Mutating a minibinder against a SnoaL-like domain protein

The starting design was a three-helix binder of 67 residues, set against a SnoaL-like domain-containing protein from leotiomyceta. Every structure and outcome here was computed, and none has been tested experimentally.

Target sequence: MTTTTLPHSLPNLAAREAVVDALYRAVQGIDTNDHALFKSAITDDATMELPGVASIGGEGIMKMFAGVGPMDTTHAISNVRVNLEQGASTATMTAYAVAQHFKAGEGADATSPNLLAGAIYTLTLVEDGGLWKVKKWVADFKWRQGDPSIMTWQNDL

Starting binder: MSEEEKKREAEKYVKEGIEPLIEKFKRGEKNTEADKEEMKRLRDIILEYLKDSPNFIIFLLLLAILS

The two are predicted to dock like this:
Amino acid sequence: MTTTTLPHSLPNLAAREAVVDALYRAVQGIDTNDHALFKSAITDDATMELPGVASIGGEGIMKMFAGVGPMDTTHAISNVRVNLEQGASTATMTAYAVAQHFKAGEGADATSPNLLAGAIYTLTLVEDGGLWKVKKWVADFKWRQGDPSIMTWQNDL
Amino acid sequence: MSEEEKKREAEKYVKEGIEPLIEKFKRGEKNTEADKEEMKRLRDIILEYLKDSPNFIIFLLLLAILS
């Protein structure tokens, strides 16, 4: 009963707001560890690109969600620019992301290690069944501070 | 060598390669050209051998963050 569910669809969004909402659902899905909300924000054939590192498919994107979602995180999105032609069912978008990370449950402790990262996102989006979704997600990390070892890797294997 | 053994060896190799890079970052050291080449090698090993590893995505994210 105490589970909070975030809506997948919001009424009265202007066209550009609806495109941006795909990214907001994706990052709110991560930050609240909400699988259904995150999945509603990406297409089945979506890709994520880490420039100079890898391009990964939808299965890998869901593994990224599984790894990061349980952490204590917020992804602050800003400087959003949407390129959407009138009536189009595809769009592109750029945005900045600043994301703070703590290991699960450690975010309230003033002395916990953290990782703060800044990235520029470049996205391709499509409308599917009345809901915009991310089809391509390029995450270009520009800076970071803190302790990368807090990323949830299995250190005891 | 079985596929399982190759994956275990690759995972060990990647962990042993990433840990020093993390420690250099924590000391405030900048990536050298050798560090960048090592990250490319680690990326290639991850992509070839570790796609089924539970650490696959975290390894790639760490390389992206450390780059």

The binder's largely hydrophobic third helix lay between two stretches of the target, one running from Leu50 to Gly67 and the other from Phe141 to Trp153. Its first helix covered target Asp147, Pro148, Ser149 and Trp153, while Arg43 on its second helix reached target Gly52 and Val53. Each round mutated the best design so far, called the parent. Mutations always refer to the binder.

In round 1, predicted affinity fell as a result of Ile22→Val and Leu62→Trp. Both positions, on the first and third helices respectively, lost their packing against target Pro148. Trp62 also exchanged target Trp153 for Ser149. Valine may have been too short and tryptophan too bulky, but their effects could not be separated.

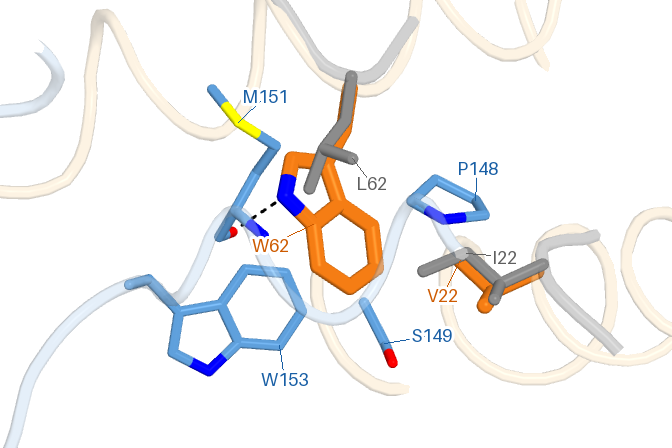
Ile22→Val and Leu62→Trp near target Pro148, Ser149, Met151 and Trp153, with old side chains in gray, new ones in orange and target residues in blue. Here and below, any dashes link polar atoms that lie close in one sampled model; some don't hold up in repeat predictions, and the text doesn't count them.

Round 2's Phe56→Tyr variant was expected to bind on par with the parent. Phe56, at the start of the third helix, had rested on target Ile56, whereas tyrosine found no lasting partner. That contact apparently mattered little, and the parent stayed.

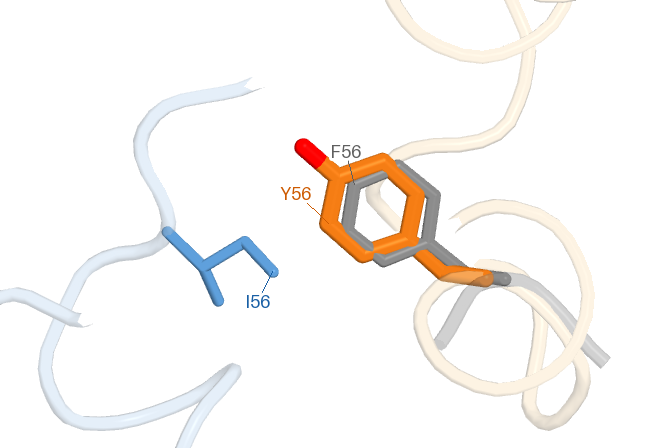
Phe56→Tyr beside target Ile56.

With Phe59→Leu in round 3, the modelled interface was worse than the parent's. Phenylalanine on the third helix had packed against target Trp153, which leucine only grazed. Binder Glu19 also lost Trp153, and binder Asn55 lost target Gln154. The broad aromatic ring probably helped hold this end of the target in place.

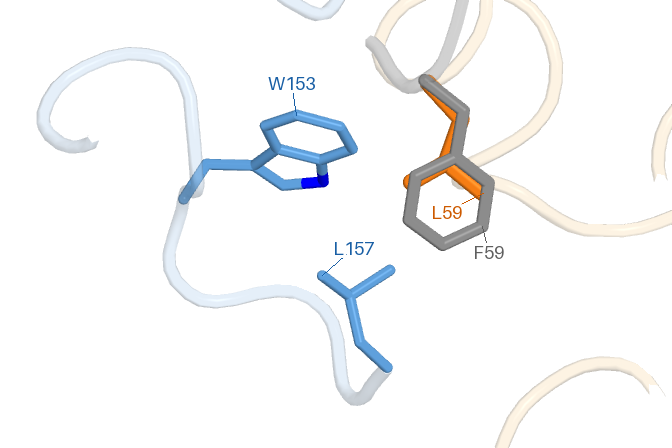
Phe59→Leu with target Trp153 and Leu157.

Once Ile22→Phe was made in round 4, the binder was predicted to grip more loosely than the parent. Both side chains packed against target Pro148 and Ser149, so the contacts did not explain the decline.

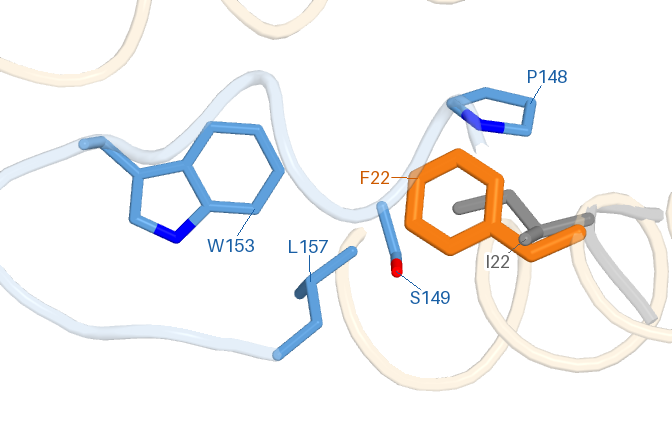
Ile22→Phe near target Pro148 and Ser149.

In round 5, Ile57→Ser and Ile58→Pro together enhanced predicted affinity. Early in the third helix, Ser57 kept isoleucine's contacts with target Ile56, Lys63 and Met64 and added a hydrogen bond to the backbone of target Gly60. Pro58 gave up target Gly67, Met151 and Trp153 for Lys63, and binder Ser53 gained a backbone hydrogen bond to that lysine. A small polar side chain may have let the helices sit closer, although neither mutation was tested alone here. The pair became the parent.

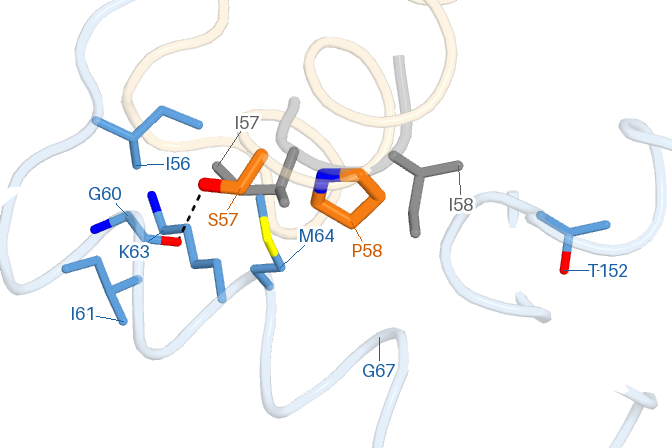
Ile57→Ser and Ile58→Pro near target Gly60, Lys63, Met64 and Gly67.

When the binder took on Asp52→Glu and Ser57→Trp in round 6, its modelled engagement was impaired. Loop position 52 only brushed target Lys63 either way. Trp57 reached target Met48 but lost the hydrogen bond to target Gly60, and binder Ser53 lost its bond to target Lys63. The large ring plausibly disrupted this close fit.

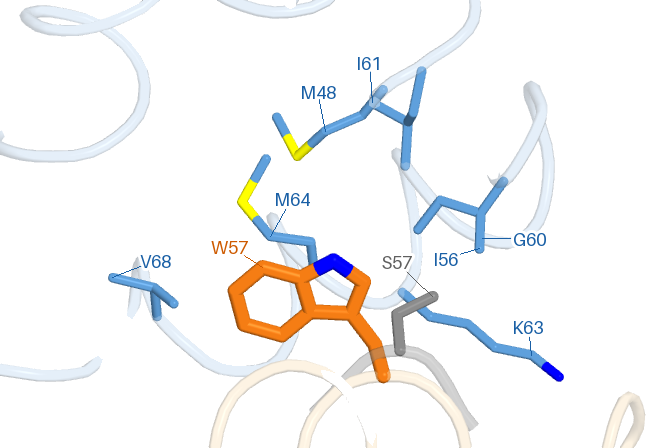
Ser57→Trp among target Met48, Ile56, Gly60 and Met64.

In round 7, computed affinity rose with Lys15→Arg and Pro20→Lys, both on the first helix. Lys15 had been resting on target Leu157, while arginine merely skimmed target Trp153 and Gln154. Position 20 had no persistent target contact before or after. The contacts offered no explanation, though removing a mid-helix proline could have steadied the binder. Both mutations were carried forward.

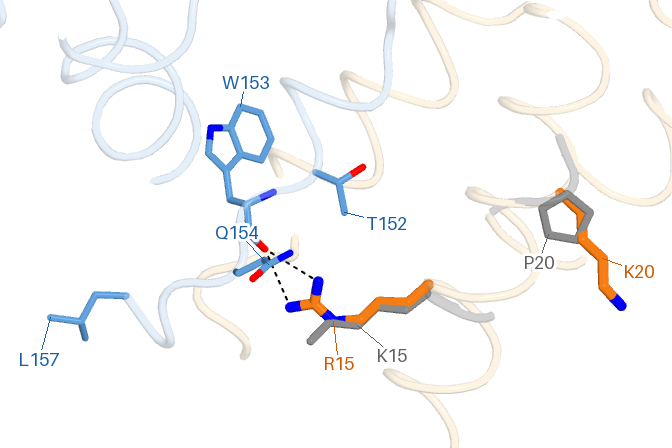
Lys15→Arg and Pro20→Lys, with target Trp153, Gln154 and Leu157.

The round 8 variant, Ser57→Gly with Ala64→Asp, was expected to bind more weakly than the parent. Glycine lost the hydrogen bond to target Gly60 and most of serine's packing. Late in the third helix, Asp64 put a charge against target Leu50, Val53 and Phe141. Stripping water from a carboxylate is costly, so either mutation could have been responsible.

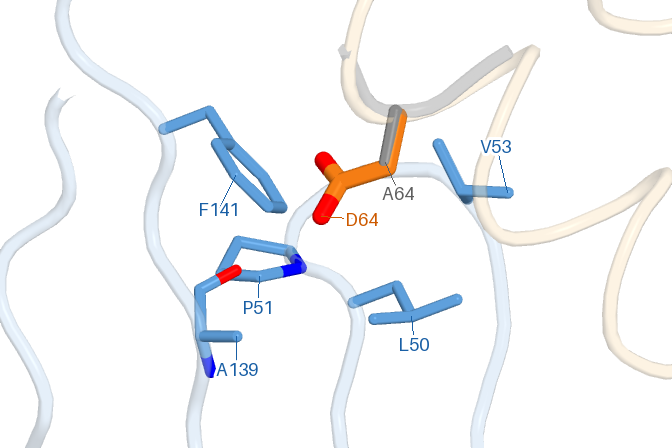
Ala64→Asp against target Leu50, Val53 and Phe141.

For Ser57→Trp with Ala64→Asn in round 9, the predicted interface was far worse than the parent's. Tryptophan again forfeited the bond to target Gly60, Asn64 kept target Leu50 but lost Phe141, and the binder shifted on the target. Enlarging two small residues on one helix may have prevented it from seating as before.

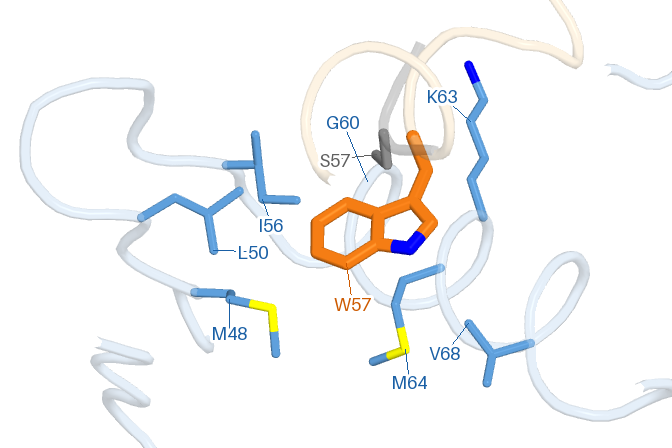
Ser57→Trp near target Met48, Ile56, Gly60, Lys63 and Met64.

After Arg15→Met in round 10, the modelled grip was about as tight as the parent's. Methionine traded arginine's glancing contacts with target Trp153 and Gln154 for packing on target Thr152. A positive charge seemed dispensable in this parent, which nevertheless kept Arg15.

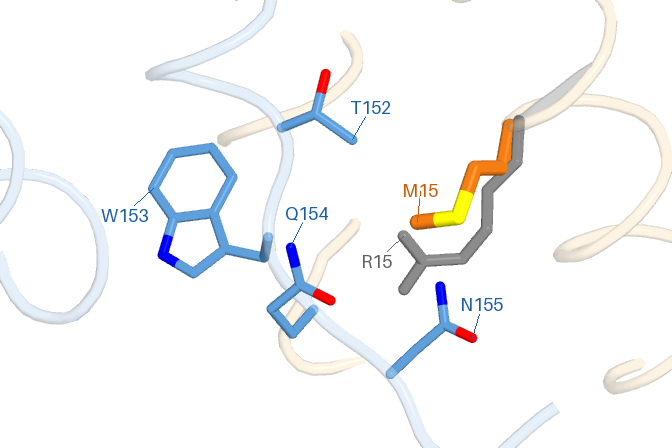
Arg15→Met beside target Thr152, Trp153 and Gln154.

Round 11's Pro58→Ile substitution, restoring the starting residue, increased predicted affinity. Proline had hardly reached target Lys63, whereas isoleucine packed on target Gly67 and Gln154. Binder Glu19 gained a hydrogen bond to target Trp153, and Arg15 formed a salt bridge with target Asp156, although binder Glu11 also came near that like charge. This variant became the parent, suggesting in hindsight that serine had driven the gain in round 5.

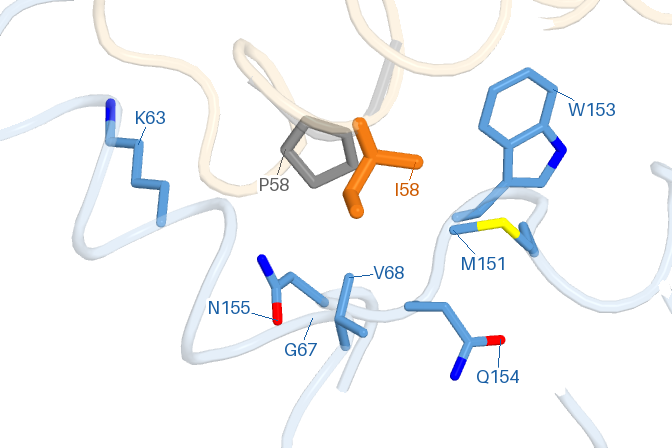
Pro58→Ile near target Lys63, Gly67 and Gln154.

With Arg43→Trp and Leu66→Thr in round 12, engagement was predicted to be severely impaired. Trp43 still packed on target Val53 but lost the hydrogen bond to the backbone of target Gly52. Near the binder's end, Thr66 lost leucine's contact with target Pro148, and the loop at binder Pro54 and Asn55 lost hydrogen bonds to target Asn155 and Asp156. Weaker hydrophobic cover of Pro148 was one possible cause, the bulk of tryptophan another.

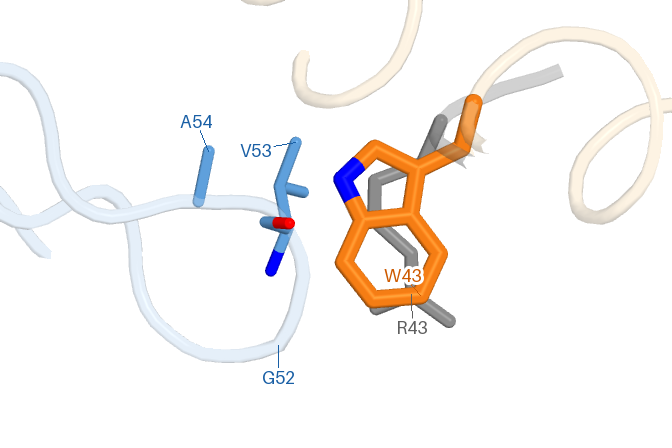
Arg43→Trp beside target Gly52 and Val53.

In round 13, Leu60→Tyr and Leu62→Ile lowered computed affinity. Tyr60 kept leucine's partners, target Val53, Ala54 and Ile56, while Ile62 lost target Pro148 and Thr152 and picked up Trp153. As in round 1, replacing Leu62 cost a Pro148 contact, hinting that leucine's shape suited this spot, though both rounds included a second mutation.

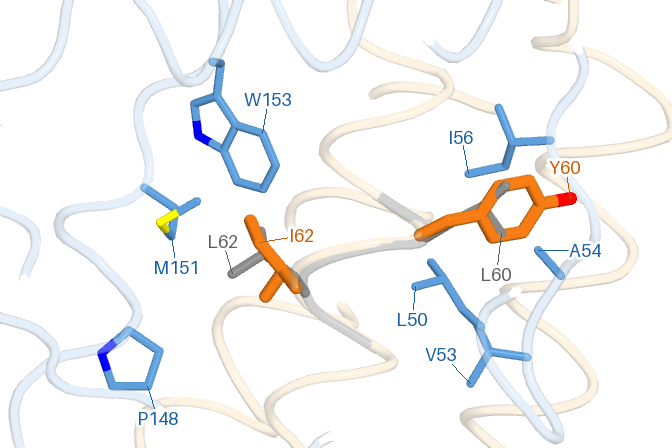
Leu60→Tyr and Leu62→Ile with target Val53, Ile56, Pro148 and Met151.

The Arg43→Ile variant of round 14 was expected to bind about as well as the parent, which was retained. Isoleucine kept the packing on target Val53 without the hydrogen bond to target Gly52. That bond therefore seemed expendable, and its loss alone was unlikely to explain round 12.

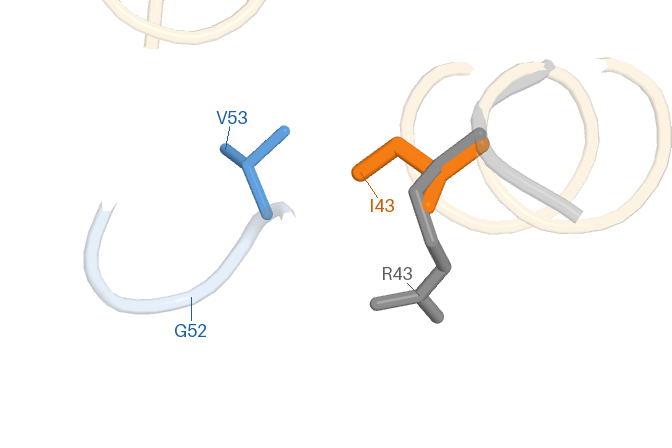
Arg43→Ile beside target Gly52 and Val53.

For Lys26→Tyr and Leu47→Trp in round 15, the modelled interface fell far below the parent's. On the first helix, Tyr26 replaced a salt bridge to target Asp147 with hydrogen bonds to target Asp147 and Ser149. On the second, Trp47 made only faint contact around target Ala54, much as leucine had. The lost charge pairing may have mattered, but tryptophan could also have disturbed the binder's own packing.

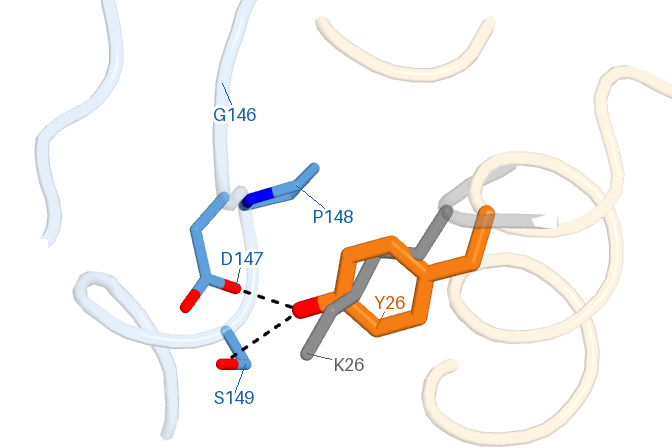
Lys26→Tyr near target Asp147, Pro148 and Ser149.

Once Ala64→Gln was made in round 16, the predicted grip was looser than the parent's. Glutamine kept target Leu50 and Phe141, added Val53 and hydrogen-bonded to the backbone of target Ala139. However, binder Leu60 lost target Ile56, and binder Ile65 lost target Phe141. Together with the aspartate and asparagine variants, this suggested a hydrophobic site ill suited to larger polar side chains.

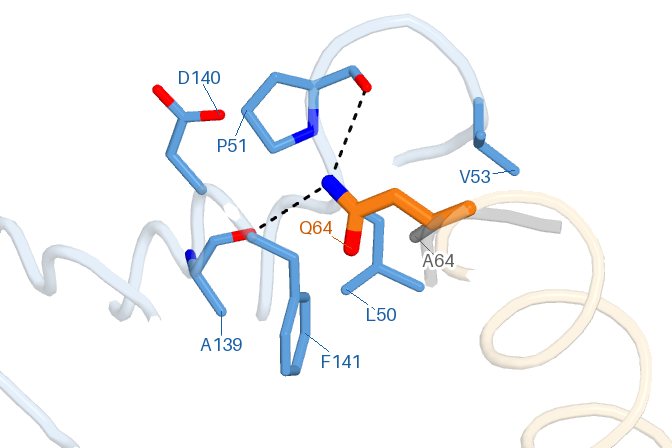
Ala64→Gln among target Leu50, Val53, Ala139 and Phe141.

In round 17, Phe25→Thr and Leu60→Met reduced predicted affinity. Thr25, on the first helix, still touched target Arg144 and Pro148, presumably with less surface than the aromatic ring. Met60 kept target Val53 and Ala54 but lost Ile56. Either change could have loosened the packing.

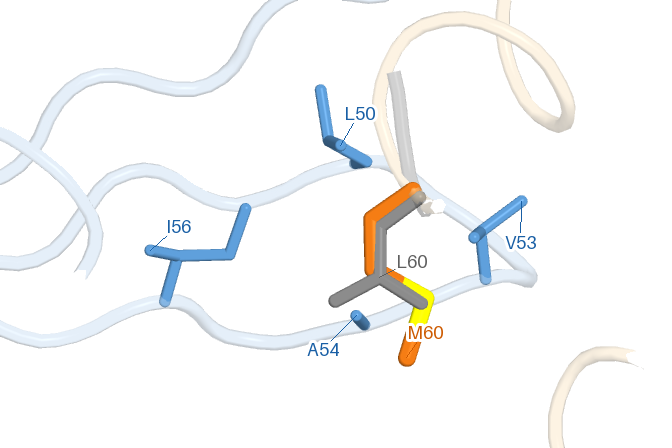
Leu60→Met with target Val53, Ala54 and Ile56.

The best design overall was that of round 11, carrying Lys15→Arg, Pro20→Lys and Ile57→Ser relative to the start. It was predicted to bind far better than the starting design, with a confidently modelled interface.

Final binder: MSEEEKKREAEKYVREGIEKLIEKFKRGEKNTEADKEEMKRLRDIILEYLKDSPNFSIFLLLLAILS

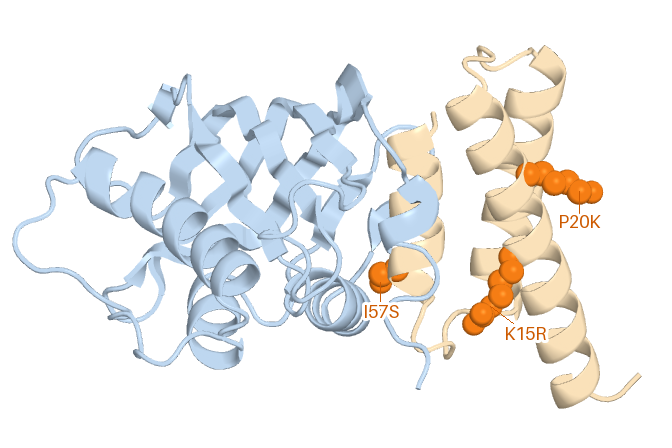
The final complex, with the target in pale blue, the binder in pale orange and side chains that differ from the start as orange spheres.

For this target, the predictions favor a closely fitted hydrophobic third helix supported by the first. Single mutations supported binder Phe59 against target Trp153, Ile58 against target Gly67 and Gln154, Ile22 against target Pro148, and a small Ala64 against target Leu50 and Phe141. Paired mutations, less conclusively, favored binder Ser57 bonding to target Gly60, Leu60 on target Val53 and Ile56, Lys26 opposite target Asp147, and Phe25, Leu62 and Leu66 around target Pro148. Binder positions 15, 43 and 56 each tolerated a substitution. The predictions argue against tryptophan at binder position 57, larger polar residues at 64, and losing hydrophobic cover of target Pro148 and Trp153.